# Designing a nanobody against GPA-13

The target is the guanine nucleotide-binding protein alpha-13 subunit (gpa-13) of Caenorhabditis briggsae.

Target sequence: GCNSSSLNKLQVPEVRASRSNTPASQKSSDQSYSHIRLLLLGSAESGKTTVLEQVRLLYKQHFTESEYFHRRAFIYHNIFKCIKSLCRAMKMSDIGFADPINMGRSQSIIADEENHYGIFSKELAEKIKCIWADKSMQSLYARRSQFNLNDSAAYFLNNLDKINTLDYKPSDRDLIMAYVPTCGVQNVIFTASNQSFQLFDIGGQKIDRRKWATQYEGIDAIFFCLAISEYDQKMNEDMVTNRLDDALKLLETISEEPMFATTPIYLFLNEIDVFCEKLDVIPLSNYRKDFPGGDQDDALDFMENLAVAALGKRDKSLYRVYRCIAIDTQMMAELLSTVFKDIMKRKR

Starting nanobody, numbered sequentially rather than by an antibody scheme: EVQLVESGGGVVQPGGSLRLSCAASGFTFSSYALYWYRQAAGIERELIASISSGGRTNYVDSVKGRFTISRDNSENTMYLQMNSLRAEDTGLYYCARAPYGSSRTAFKLSGTSYDYWGQGTLVTVSS

Computed backbone of the complex, before any changes:
Amino acid sequence: GCNSSSLNKLQVPEVRASRSNTPASQKSSDQSYSHIRLLLLGSAESGKTTVLEQVRLLYKQHFTESEYFHRRAFIYHNIFKCIKSLCRAMKMSDIGFADPINMGRSQSIIADEENHYGIFSKELAEKIKCIWADKSMQSLYARRSQFNLNDSAAYFLNNLDKINTLDYKPSDRDLIMAYVPTCGVQNVIFTASNQSFQLFDIGGQKIDRRKWATQYEGIDAIFFCLAISEYDQKMNEDMVTNRLDDALKLLETISEEPMFATTPIYLFLNEIDVFCEKLDVIPLSNYRKDFPGGDQDDALDFMENLAVAALGKRDKSLYRVYRCIAIDTQMMAELLSTVFKDIMKRKR
Amino acid sequence: EVQLVESGGGVVQPGGSLRLSCAASGFTFSSYALYWYRQAAGIERELIASISSGGRTNYVDSVKGRFTISRDNSENTMYLQMNSLRAEDTGLYYCARAPYGSSRTAFKLSGTSYDYWGQGTLVTVSS
């Protein structure tokens, strides 16, 4: 979901500009007939926004200075939230810091309620670096899949000195690795294999989900992102609802929507790396009684079958299923090329 | 950027053994199925063995029991242990990887323009 109160206080122009940057969908009666129109769906943190960023990167869509500034702010925020989450996890564990001085630093981080959308003070940066370098913290991080963390946390924390400079400009990789919430509707117009496409990404607020299917006529294909690693995770909104179950219900709702009855669904089973690492320590059978057991390949097949089951009676010609790691640019380049070719064949 | 580099080829007597290596870079090695192909003179490349991302292996009948495919994800390297070599095993050996999403199965490569191949390593079995 979108944290609009924090964003409002920051007043980051990118968020507001992104919501107003849907001109093709609003003026596209002439232009939409020249574009293949794609709708990107999935819950918050499913990786759907990462897919949009991969399309921007791979198909050479420019980022404005405002967009870089906005994403930089979220990079600082994400670093702070990550180290704070790790400090809380350390506090809840039986394992203390290897360096006792870090306990005080950790308590200071936990107590800090600022959002930190800008460069860290020298004092704060030093606390973060010392905590991150602690051997006990590194041991805790090695179990990161249990916290549903991917490689992005280490990626930014290992580069804090470079990032925490006044003239820091995020690299393309930094933009892919950063989590930036989606508010409103964003879209990208791009060309792949000599065909023009338009990909729409809309915010995943629970209240708005029931209306957006009726707001978008003429969608040629749906990209649905499902984070399969979330089989052990609960929704932040209520801390009761299983995230995977909620995502599967959303998929079922989309598949049954009359407006999309003949619209092909391209299903991206995301975070397969975190999923496979998590299986070693959090058995899938603890959360899915219908899983018969087996190796990682069996578990991946099971998750795929579970997602296909959520599509209900949808004809096999109207969906495709892909396993992916959305932050993996080489994989996504290859996968998206395959997907766009399949979509083009269908339009013939 | 995707690179596959074979090594370990050479000249060996019938009944001998060789171990081929395929060093990979430019992609997340552990997420991909990998393949060994061989090409004898005047013949199209033929699949001889495959290994899934999860470590499941498959072999064509002509090499089953003699060749063993393996992978070391920490070293981004795939191996082919070849035992009881025969004259008909002579050829250029390639490691290969398909573009992601082109096929779900680990057992077959298409000959599409997106397949990734190494340069090959020559194995000669001569009496």

Every structure and outcome here comes from computational prediction, not from an assay.

1. Is the CDR3 combination R97Q, A98K, Y100E, G101N and R104Y favourable or unfavourable for binding? Strongly unfavourable, by prediction. In the starting binder, R97 forms a salt bridge with target E334, R104 pairs with target D301 and E304, and Y100 rests against target R323, M331 and L335. Removing both arginines and adding a glutamate plausibly suits this acidic surface poorly. However, the candidate cannot be placed reliably, and no single substitution can be blamed. The start remains the parent sequence.

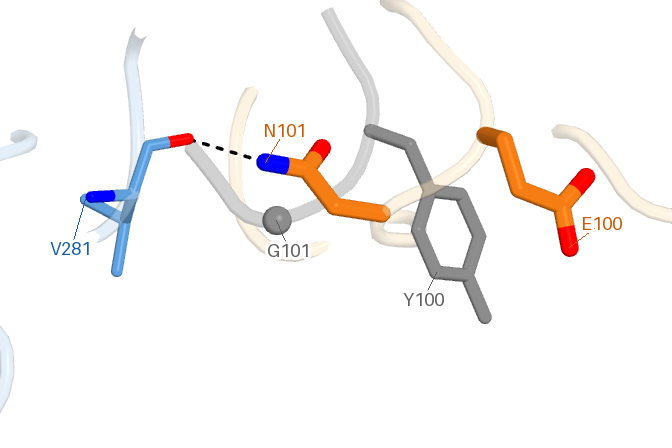
Y100E and G101N near target V281, with the old binder overlaid on the new pose, old side chains in gray, new ones in orange and the target in blue. In every panel, a dashed line is a polar contact in that particular model; some don't hold up in repeat predictions, and the text doesn't count them.

2. Do S31Y, A33W, Y100S, S103T and K108Q bring a gain of affinity? Yes, predicted affinity improves greatly. In CDR1, Y31 lies against target D273 and I325, where serine only skimmed the surface, and W33 grazes target D297. In CDR3, S100 gives up tyrosine's hydrogen bond to the target R323 backbone but stays against target M331, E334 and L335. Binder G101 now bonds to that backbone instead. T103, at a previously idle position, hydrogen-bonds to target E304 and settles along the target's V321–R323 strand, while Q108 makes no lasting contact. The smaller residue at 100 may let the loop sit closer, though the credit belongs to the group. This candidate becomes the parent sequence.

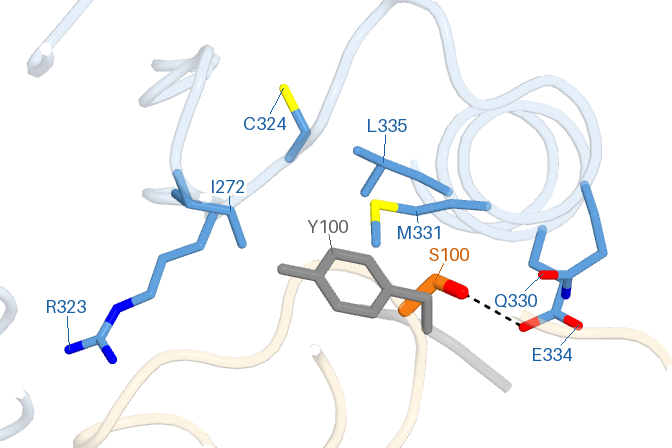
Y100S among target I272, R323, C324, Q330, M331, E334 and L335.

3. Good or bad for binding: W33A with S102Y? Slightly bad, in the prediction. A33 loses tryptophan's faint contact with target D297, while Y102 in CDR3 only brushes target R323, as serine did. These small differences do not clearly explain the dip, and the parent sequence stays.

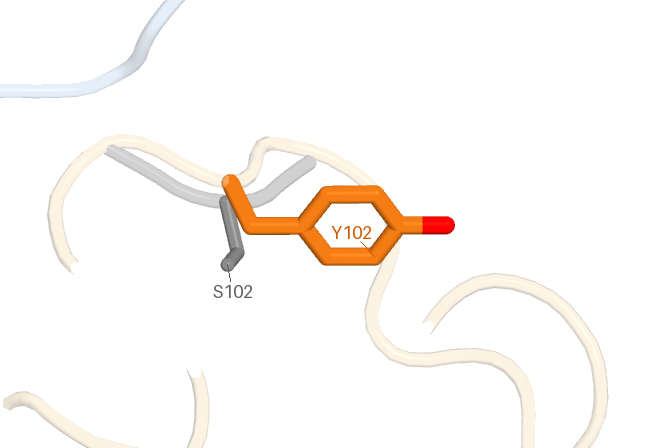
S102Y, with no target residue near enough to draw.

4. Do Y31R, W33R, G54A and R104N reduce the binder's affinity for the target? Yes, they reduce predicted affinity. Some contacts look attractive: R31 forms salt bridges with target D151 and D328, A54 in CDR2 meets target Q296, and N104 hydrogen-bonds to target D301. But R33 puts positive charge near target R323, and binder V2, T28 and Y32 lose their respective contacts with target Q330, D328 and M331. Repulsion and a disturbed CDR1 may outweigh the gains. The candidate is dropped.

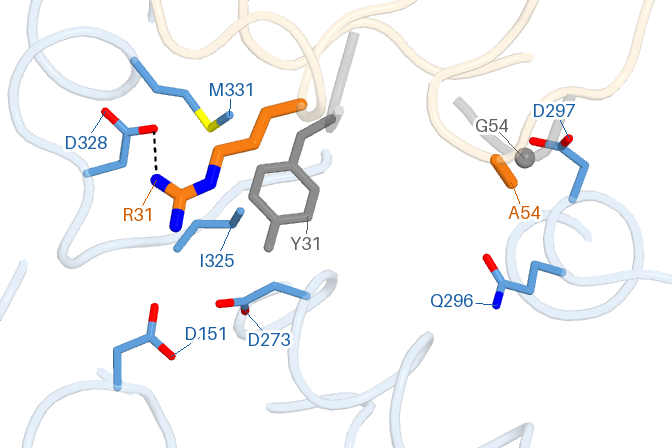
Y31R and G54A with target D151, D273, Q296, D297, I325, D328 and M331.

5. At a best estimate, do W33A, T105Y, G111P, T112S and S113E strengthen, weaken or preserve binding? They strengthen it slightly, by this prediction. Y105 in CDR3 just reaches target D297, which binder position 33 no longer touches, and CDR3 residues 111–113 stay off the target. Binder R104 leans onto target E304 as binder T103 loses its hydrogen bond there. These trades offer no clear reason for the gain, but they suggest W33 is dispensable. All five substitutions enter the parent sequence.

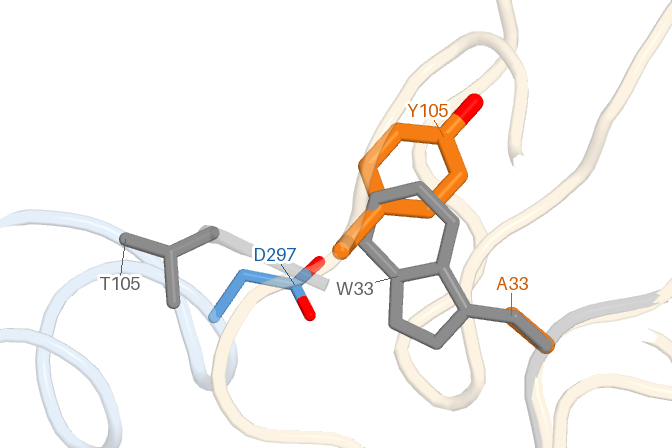
T105Y and W33A near target D297, with the old binder overlaid on the new pose.

6. Is binding lost with S30R, G54K and Y105T? No, it is predicted to be preserved. R30 in CDR1 adds a salt bridge to target D151, and K54 meets target Q296 more fully than glycine did. Meanwhile, T105 falls out of reach, and binder R104 loses its salt bridge to target D301. Gains and losses may cancel, and the parent sequence is unchanged.

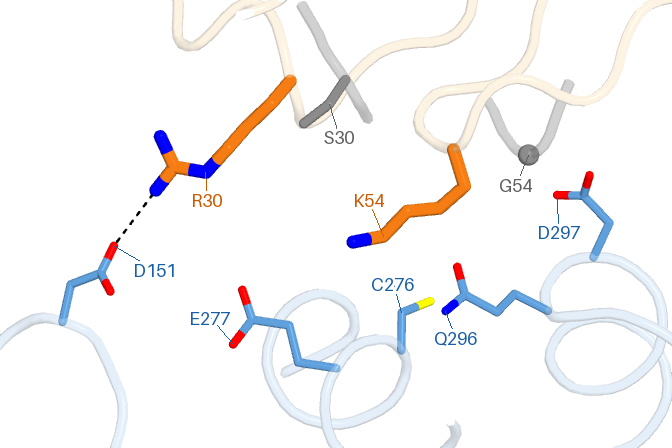
G54K and S30R with target D151, C276, E277, Q296 and D297.

7. Is S53R favourable or unfavourable for binding? Neither; it looks neutral in the model. The CDR2 serine only grazed target Q296 and D297, whereas arginine hydrogen-bonds to Q296 and lies against target L300. Nearby binder R56 loses its salt bridge to target D297, however, so one arginine may gain at the other's expense. The substitution is not kept.

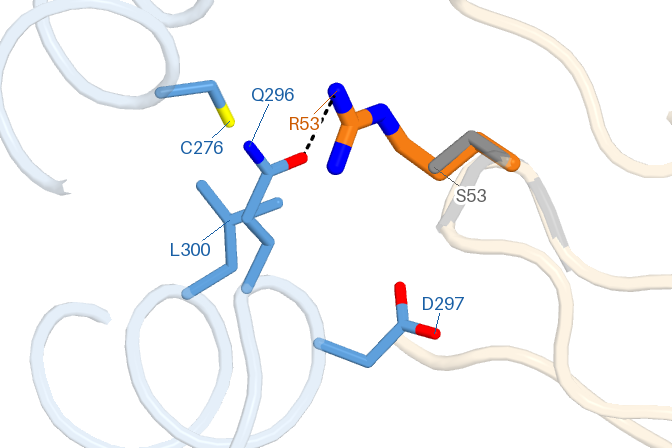
S53R with target C276, Q296, D297 and L300.

8. Are S30R, A98V and Y105T a gain-of-affinity combination? No, predicted affinity is about the same. Neither R30 nor the CDR3 residues V98 and T105 hold a stable contact with the target. Elsewhere, binder T103 regains its hydrogen bond to target E304 but loses one to target R323, part of what looks like an even exchange. The parent sequence stands.

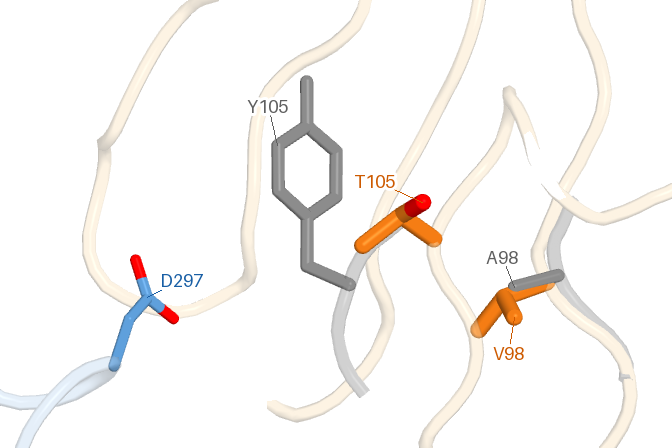
Y105T and A98V, shown with target D297.

9. Good or bad for binding: D115Q? Good, by a slight predicted margin. D115, late in CDR3, held a negative charge near target E334. Neutral glutamine rests against that glutamate, which may ease a mild repulsion. Other contacts move too: binder S53 bonds to target Q296, binder T103 returns to target Y322 and R323, and binder R104 loses contacts with target D301 and E304. The benefit could therefore be indirect. Q115 joins the parent sequence.

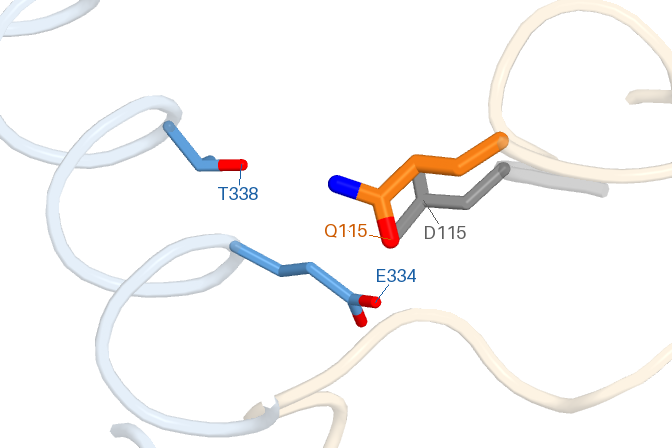
D115Q beside target E334 and T338.

10. Does Y31I reduce the binder's affinity for the target? No, it leaves modelled affinity about as it is. Tyrosine covered target D273, I325, D328 and M331. Isoleucine keeps I325 and M331 and trades the aspartates for target I272. This suggests that hydrophobic bulk matters more here than the hydroxyl group or the ring itself. The parent sequence keeps Y31.

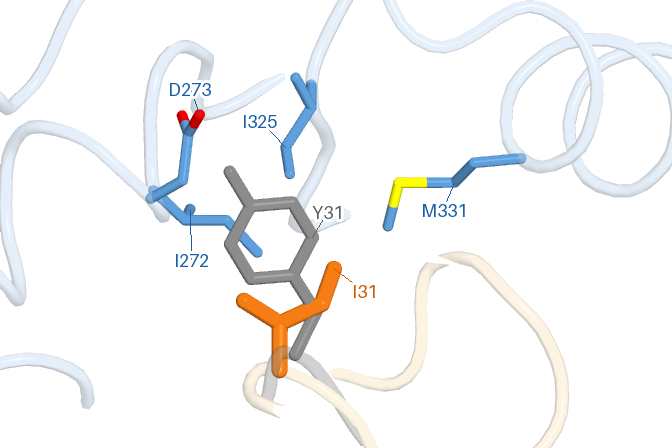
Y31I with target I272, D273, I325 and M331, the old binder overlaid on the new pose.

11. Would S30R with Y105T be expected to strengthen, weaken or preserve binding? Preserve it, by this computed estimate. In the current parent sequence, Y105 lies against target D301 and hydrogen-bonds to it. Threonine gives that up, and R30 finds no lasting partner. The tyrosine's contact may be worth little, or a new hydrogen bond from binder Y31 to target E277 may compensate. Neither substitution is carried forward.

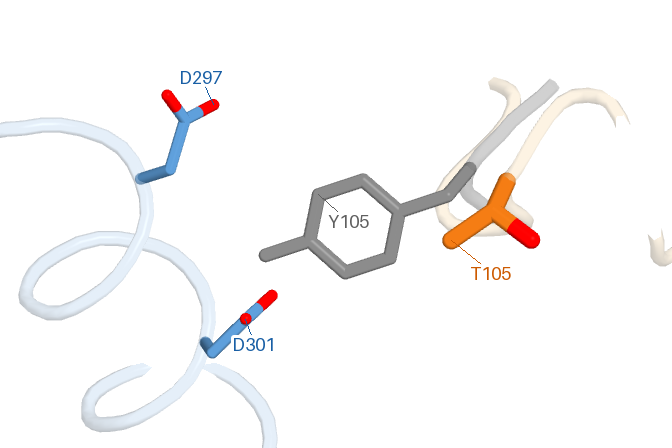
Y105T near target D297 and D301.

12. Is binding lost with S30R, Y105T and Q115D? No, predicted binding is preserved. R30 and T105 again sit clear of the target, and D115 puts negative charge back beside target E334. This candidate differs from the previous one only at position 115 and fares similarly, so any advantage of glutamine appears small. The parent sequence is retained.

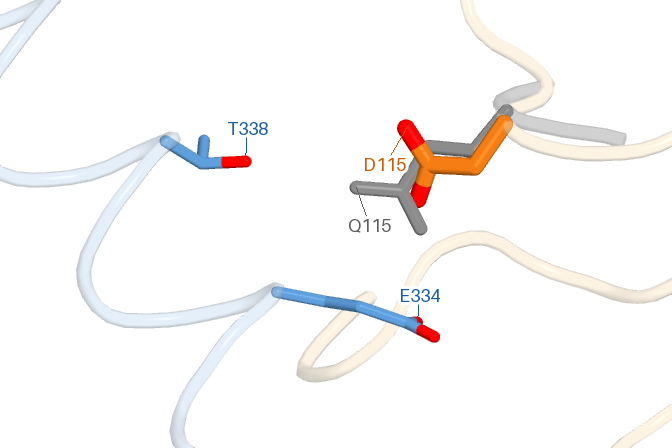
Q115D beside target E334 and T338.

13. Are G26H, Y32K and Q115H favourable or unfavourable for binding? Unfavourable, as modelled. In CDR1, H26 gains a backbone hydrogen bond to target Q330, but K32 hardly reaches target M331, where the tyrosine sat. H115 loses glutamine's contact with target E334. The pose shifts, with binder Y31 also leaving M331 and binder V2 leaving Q330. Uncovering the hydrophobic methionine is a plausible cost, though the substitutions cannot be separated. None is kept.

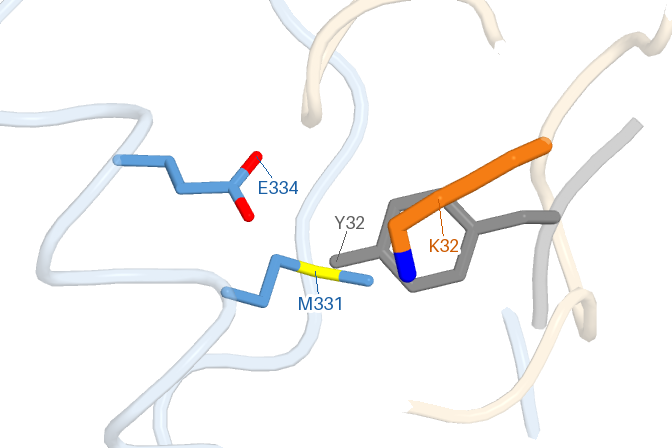
Y32K near target M331 and E334.

14. Do Y31W, Y105T and Q115D yield a gain of affinity? No, computed affinity is essentially unchanged. W31 keeps target D273 and I325 and spreads onto target C276 and E277 in place of D328 and M331. T105 loses target D301, and D115 again lies near target E334. The larger ring seems tolerated without clear benefit, and the parent sequence stays.

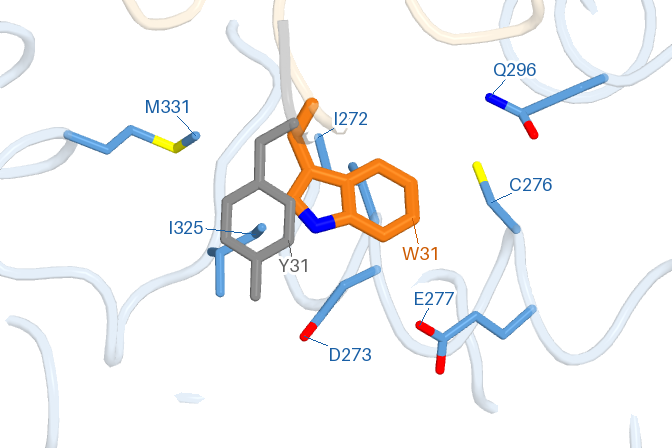
Y31W with target I272, D273, C276, E277, Q296, I325 and M331.

The best design overall is candidate 9, predicted to bind far better than the start, with a confidently modelled interface. It carries S31Y, Y100S, S103T, T105Y, K108Q, G111P, T112S, S113E and D115Q.

Final sequence: EVQLVESGGGVVQPGGSLRLSCAASGFTFSYYALYWYRQAAGIERELIASISSGGRTNYVDSVKGRFTISRDNSENTMYLQMNSLRAEDTGLYYCARAPSGSTRYAFQLSPSEYQYWGQGTLVTVSS

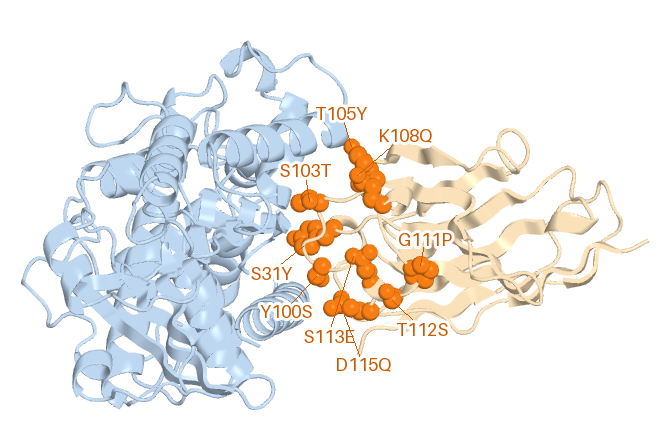
The final complex, with the target in pale blue, the binder in pale orange and side chains that differ from the start as orange spheres.

The predictions favour a binder that covers the target's hydrophobic I325 and M331 while offering partners to the surrounding acids. In CDR1, that means keeping Y32 and placing a bulky, uncharged residue at 31, where tyrosine, isoleucine and tryptophan all appear acceptable. In CDR3, the large gain came with small residues: S100 against the target helix bearing M331 and E334, the retained G101 bonding to the target R323 backbone, and T103 meeting both that strand and target E304.

Around this core, the favoured models keep binder R56 beside target D295, D297 and D298, binder R97 and Y116 on target E334, and binder T28 bonded to target D328. Binder Y105 and Q115 offer slight advantages at most, and extra positive charge at 30, 53 or 54 brings no predicted gain. The changes to avoid, each seen only in combination, are stripping CDR3 of its arginines while adding an acid, and placing positive charges at binder positions 31–33.